# Nanobody changes at the surface of an HPr protein

The target is a phosphotransferase system HPr family protein from Lachnospiraceae.

Target sequence: MEKQVVVGSSSGTYPKPISLLVQTASRFDSSIYLQKGSQTINVKSIVGVLGICLKSGDEITLYTSGRDEENALNRIEGFLSKM

Starting nanobody, numbered sequentially rather than by an antibody scheme: QVQLVESGGGLVQTGGSLRLSCAASGRTFSLYIMGWFRQAPGKEREFVSSILLEEGIRFYANSVKGRFTISRDNAKNTVYLQMNSLKAEDTAVYYCAASPEENLNTDDEDEYDYWGQGTQVTVSS

All structures and effects on binding described here are computer predictions, not laboratory measurements.

## The three binding loops

What happens with T to F at position 106 and D to T at position 107, in the nanobody's CDR3?

Prediction: The variant comes out behind the starting design, which remains the parent. Neither is placed reliably on the target, so contacts cannot explain the difference.

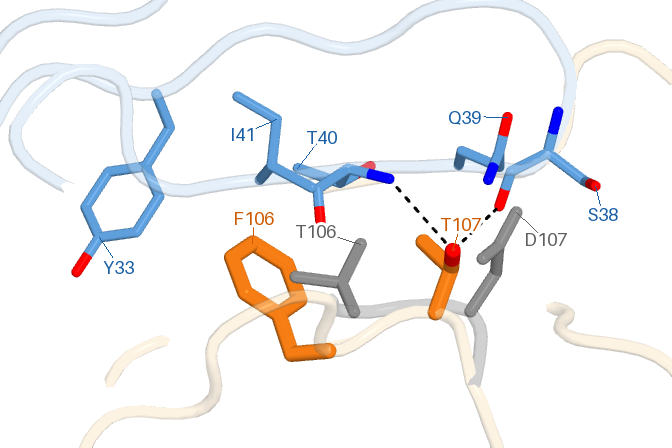
Changes at 106 and 107 near target S38 and T40, with the old binder overlaid on the new pose (old side chains gray, new orange, target residues blue). Here and below, any dashes link polar atoms that lie close in one sampled model; the discussion ignores those that don't recur across predictions.

What about Y to N at position 32, F to W at position 59 and T to F at position 106?

Prediction: The modelled interaction gets much stronger, and this variant becomes the parent. A credible complex appears. In CDR2, W59 hydrogen-bonds to target Q35 and rests against target T40. F106 lies against target Q35, S38 and T40, bonding backbone to backbone with that serine. N32, in CDR1, makes no lasting contact. The two rings plausibly cover exposed strands, though no single change can be credited.

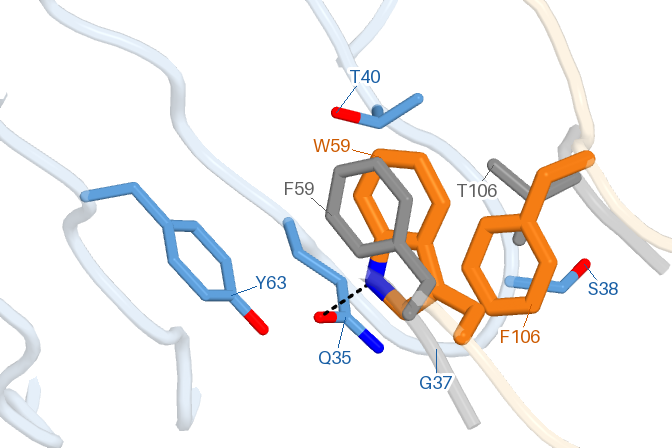
Changes at 59 and 106 beside target Q35, S38 and T40.

How do I to R at position 33, E to K at position 54 and I to V at position 57 fare?

Prediction: They are expected to help and are carried forward. The long, polar R33 hydrogen-bonds to target T40, whereas isoleucine had no stable partner. K54 only grazes target S31, and the smaller V57 keeps target Y63 but leaves Y33. Nearby, binder E55 gains a hydrogen bond to target S31.

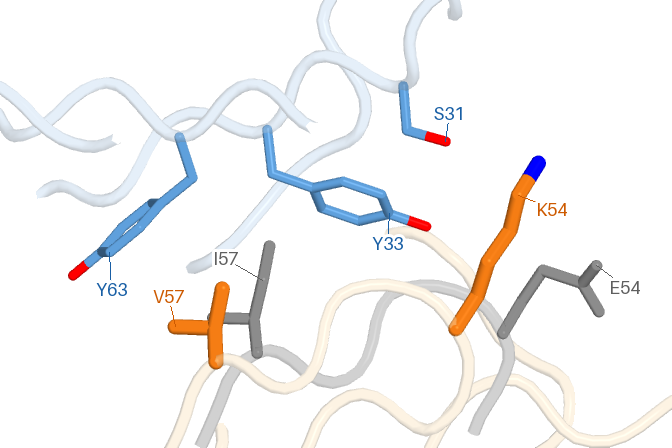
Changes at 54 and 57 beside target S31, Y33 and Y63.

## Around target Y33 and the S38 to S45 stretch

What follows from L to M at position 52, N to Y at position 103 and N to A at position 105?

Prediction: This variant is predicted to bind far more weakly, with no reliable placement. In the parent, L52 touches target Y33, N103 hydrogen-bonds to target S45 and the N42 backbone, and N105 bonds to the target Q39 backbone. Losing both small amides may undo that network.

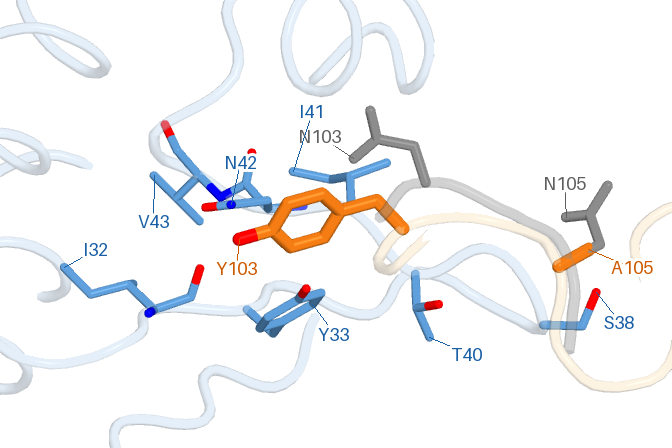
Changes at 103 and 105, overlaid on the parent's pose near target T40, I41 and N42.

And E to D at position 102 with N to D at position 105?

Prediction: The pair is expected to hurt badly, leaving the complex uncertain. Shortening E102 may put its hydrogen-bond partner, target N42, out of reach. Aspartate at 105 lacks the amide donor that could bond to the target Q39 backbone.

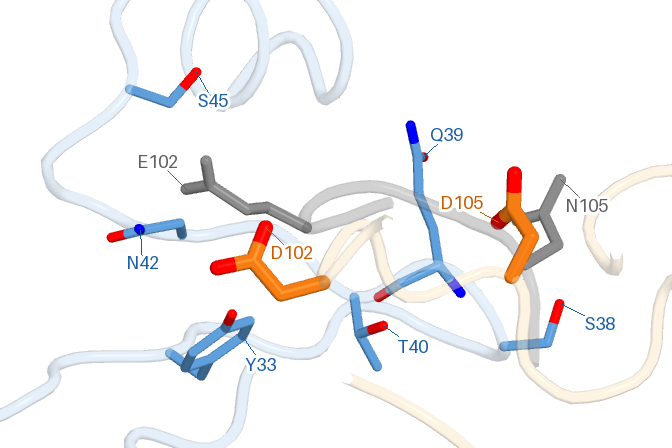
Changes at 102 and 105, overlaid on the parent's pose near target Q39 and N42.

What do R to S at position 33 and L to I at position 52 do?

Prediction: The modelled interaction gets much weaker and loses its defined arrangement. Serine is probably too short for arginine's bond to target T40, while isoleucine reshapes the surface facing target Y33.

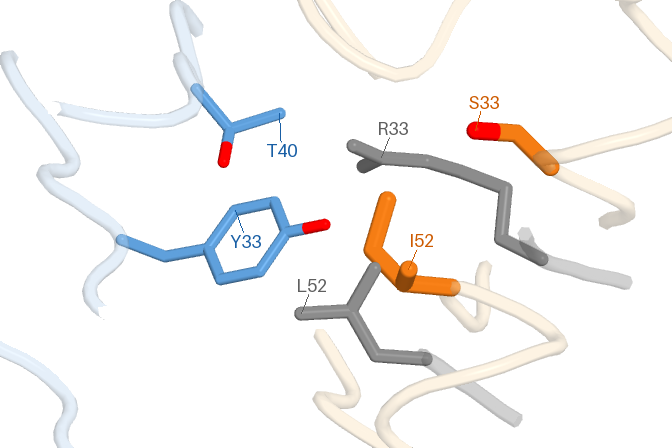
Changes at 33 and 52 beside target Y33 and T40.

What if L to I at position 52 accompanies E to H at position 55 and F to L at position 106?

Prediction: The set is predicted to be tolerated, finishing about level, so the parent stays. I52 still meets target Y33, which makes serine 33 the likelier culprit in the previous variant. H55 touches target S31 without glutamate's hydrogen bond. L106 preserves the backbone bond to target S38, which needs no aromatic ring.

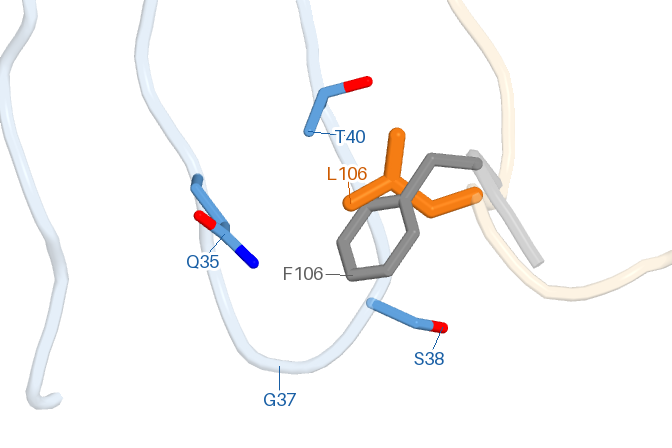
F to L at position 106 beside target S38 and T40.

How about N to Q at position 105, F to Y at position 106 and D to Q at position 107?

Prediction: The variant falls far behind in the prediction and has no dependable pose. The parent's N105 and D107 hydrogen-bond to target Q39 and S38, respectively. Longer glutamines may fit that turn poorly, but their effect is not separated from tyrosine's.

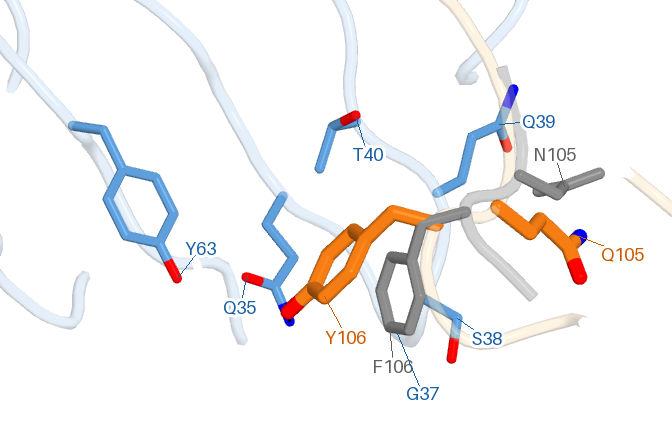
Changes at 105 and 106 beside target Q35, S38 and Q39.

What comes of W to F at position 59, N to D at position 103 and D to V at position 107?

Prediction: Together they are predicted to be very damaging, and no convincing complex forms. Each alters a hydrogen-bonding group. Phenylalanine lacks tryptophan's ring NH for target Q35, aspartate replaces the amide facing target N42 and S45, and valine's side chain cannot bond to target S38.

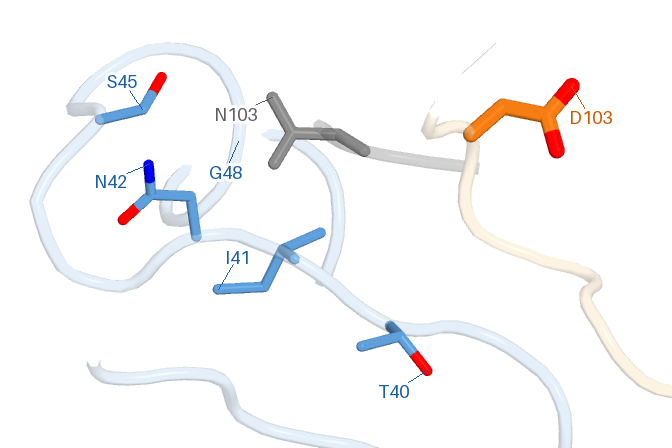
N to D at position 103 beside target N42, S45 and G48.

What about E to I at position 55, N to V at position 103 and N to Q at position 105?

Prediction: Much weaker binding is expected, with the placement unresolved. Isoleucine cannot reproduce E55's bond to target S31, but histidine lost that too in a tolerated variant. Suspicion therefore falls more on removing N103's polar group or lengthening N105.

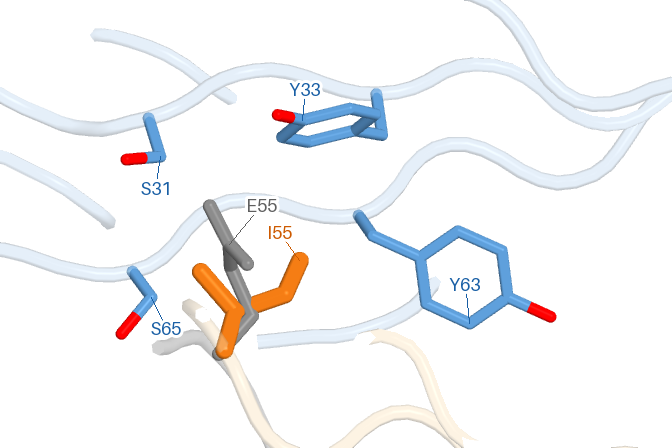
E to I at position 55 beside target S31, Y33 and S65.

How does the parent respond to L to Y at position 52 and N to Y at position 105?

Prediction: The modelled interaction weakens sharply, leaving no trustworthy pose. Bulky rings may not fit where leucine met target Y33 and asparagine met target Q39.

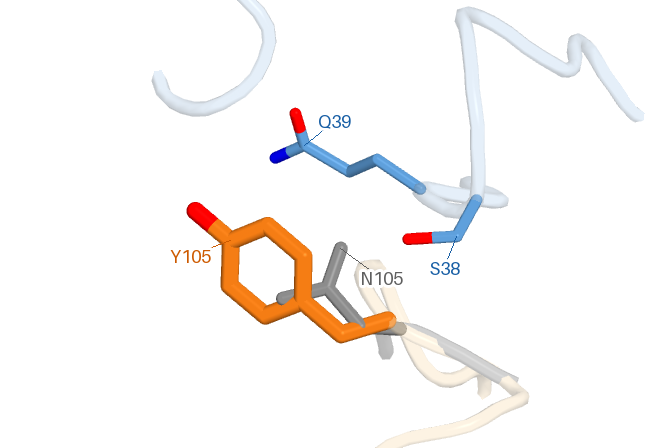
N to Y at position 105, overlaid on the parent's pose near target S38 and Q39.

## The sheet around target S31 and Y63, and the neighbouring strand

What results from R to V at position 33, E to D at position 55 and F to Y at position 106?

Prediction: These changes are expected to hurt greatly, and the nanobody finds no clear placement. Valine cannot supply arginine's bond to target T40, and aspartate may fall short of target S31, Y33 and S65. Tyrosine's share is unknown.

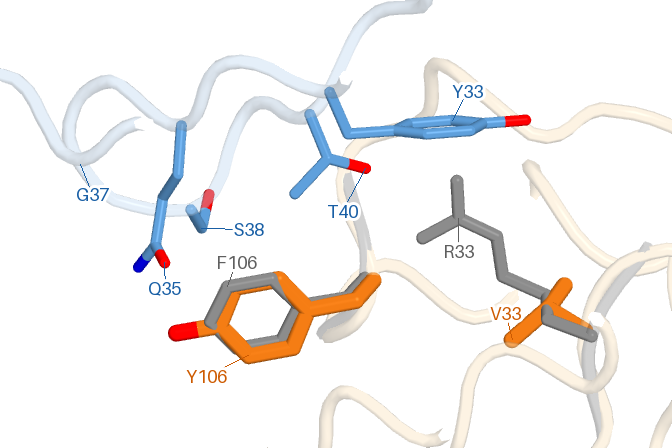
Changes at 33 and 106, overlaid on the parent's pose near target Q35 and T40.

And E to H at position 55 with V to I at position 57?

Prediction: The variant is predicted to bind more weakly. H55 hydrogen-bonds to target Y33 instead of S31 and loses target S65, while I57 adds contact with target Y33. Farther away, binder N103 loses its bond to target S45, so local gains may carry a cost elsewhere.

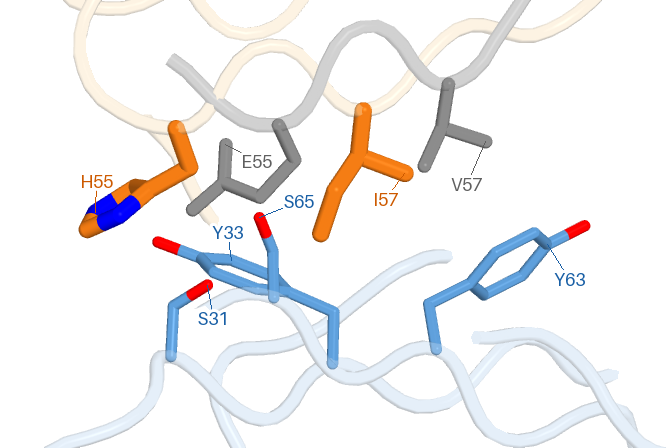
Changes at 55 and 57 beside target S31, Y33 and Y63.

What happens with E to L at position 55 and D to T at position 107?

Prediction: Tighter binding is predicted, making this the new parent. Leucine gives up the hydrogen bond to target S31 but touches target S31, Y33, S65 and now Y63. A nonpolar side chain plausibly suits those tyrosine rings. T107 keeps a hydrogen bond to target S38 and also nestles against it. Binder N105 switches its bond from target Q39 to S38.

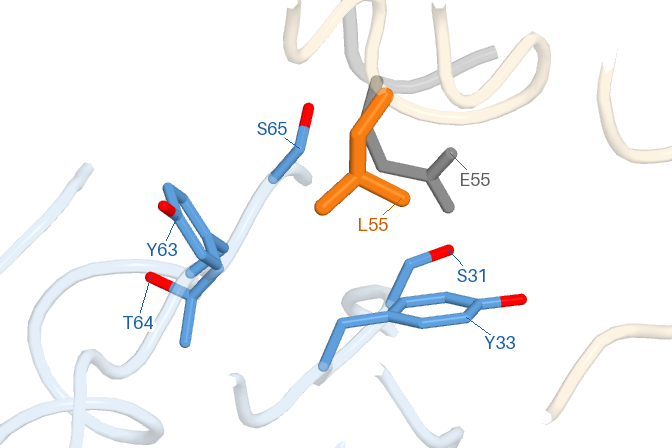
E to L at position 55 beside target S31, Y33, Y63 and S65.

What do R to S at position 33, L to R at position 55 and L to D at position 104 bring?

Prediction: The variant comes out far behind, without a credible complex. It removes the arginine bonded to target T40 and puts charge where L55 covered the sheet. L104 pairs with target T40 through its backbone, so any harm from aspartate may be indirect.

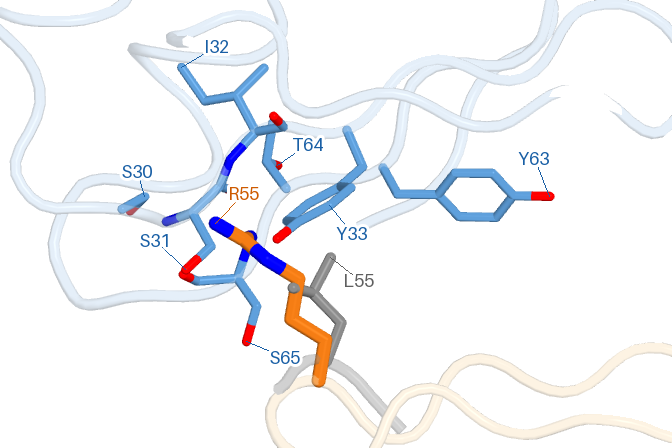
L to R at position 55, overlaid on the parent's pose near target Y33 and Y63.

How do E to R at position 101 and F to Y at position 106 fare?

Prediction: They are predicted to be advantageous, and both enter the parent. Y106 retains phenylalanine's contacts and adds a hydrogen bond to target Q35, presumably through its hydroxyl. Earlier setbacks involving this tyrosine thus probably reflect its companions. Position 101 has no persistent contact before or after, although an effect of charge remains possible.

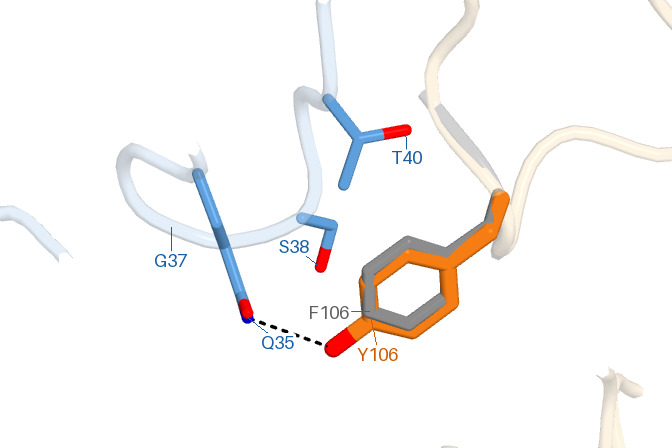
F to Y at position 106 beside target Q35, S38 and T40.

What about R to V at position 33 with E to N at position 102?

Prediction: The modelled interaction gets weaker. Valine loses arginine's bonds to the side chain and backbone of target T40. N102 meets target N42 backbone to backbone, replacing glutamate's side-chain bond. Reach may matter at both positions.

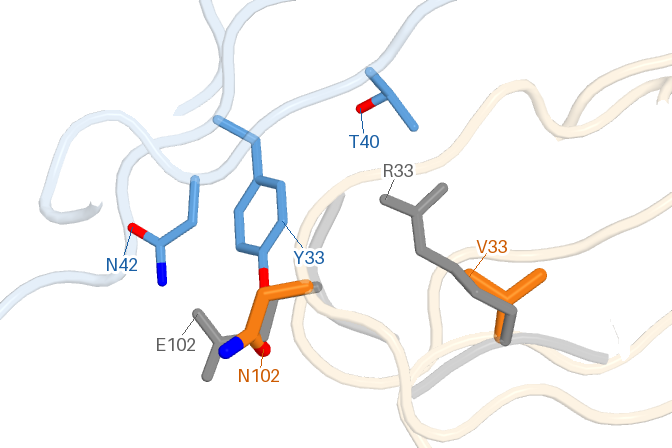
Changes at 33 and 102 beside target T40 and N42.

What follows from L to K at position 55 and T to H at position 107?

Prediction: The pair is predicted to be severely damaging, and the pose becomes unreliable. Like arginine, lysine brings positive charge to the patch leucine covered, a plausible mismatch. T107 only brushes target S38, but the larger histidine could also interfere.

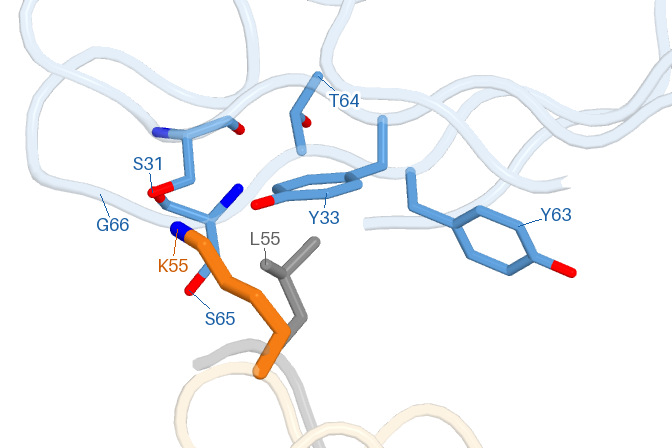
L to K at position 55, overlaid on the parent's pose near target Y33 and Y63.

What is the effect of L to E at position 55 and Y to F at position 106?

Prediction: Expected binding is essentially unchanged, and the parent stays. E55 regains its bond to target S31 while leaving target Y63 and T64, and F106 loses the bond to target Q35. This cautions against crediting L55 and Y106 alone for the earlier gains, since T107 and R101 may contribute.

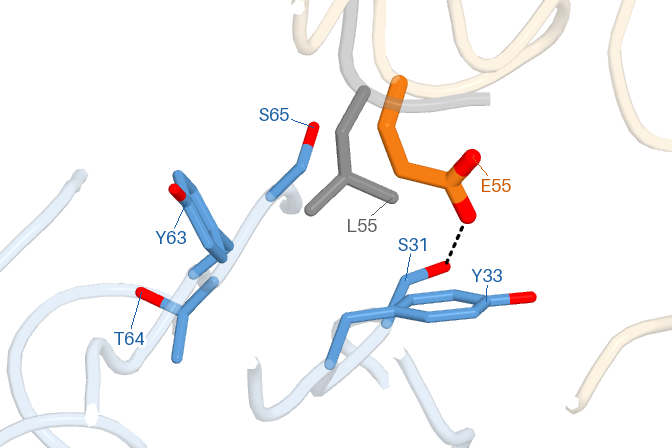
L to E at position 55 beside target S31, Y33 and Y63.

## The whole interface

The best design, far ahead of the start in the prediction, carries N32, R33, K54, L55, V57, W59, R101, Y106 and T107.

Its sequence: QVQLVESGGGLVQTGGSLRLSCAASGRTFSLNRMGWFRQAPGKEREFVSSILLKLGVRWYANSVKGRFTISRDNAKNTVYLQMNSLKAEDTAVYYCAASPRENLNYTDEDEYDYWGQGTQVTVSS

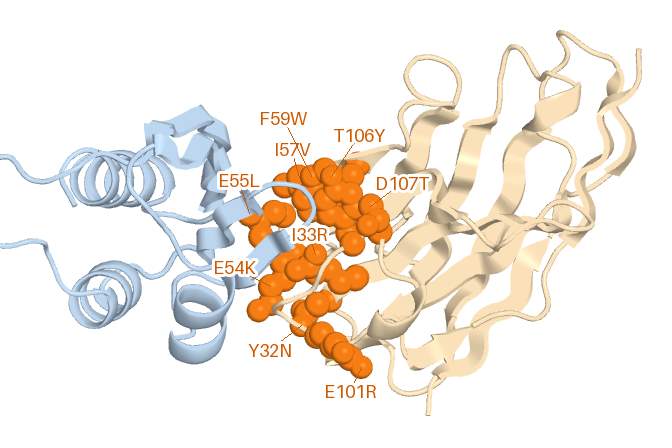
The whole complex, with the target pale blue, the binder pale orange and side chains that differ from the start as orange spheres.

The predictions favor a binder that covers the target's sheet and hydrogen-bonds along its S38 to N42 stretch. Binder L52, L55 and V57 supply modest nonpolar side chains against target Y33 and Y63, although glutamate also serves at 55. Tryptophan at 59 and tyrosine or phenylalanine at 106 cover the area around target Q35 and T40, with leucine tolerated at 106 in one combination.

The favored polar contacts use long side chains, binder R33 and E102, to reach target T40 and N42. Compact asparagines suit 103 and 105, while the backbones of 104 and 106 pair with the target's backbone.

The predictions argue against shortening 33 or 102, replacing either of those asparagines, or placing lysine or arginine at 55. Each warning is an inference from changes made in combination.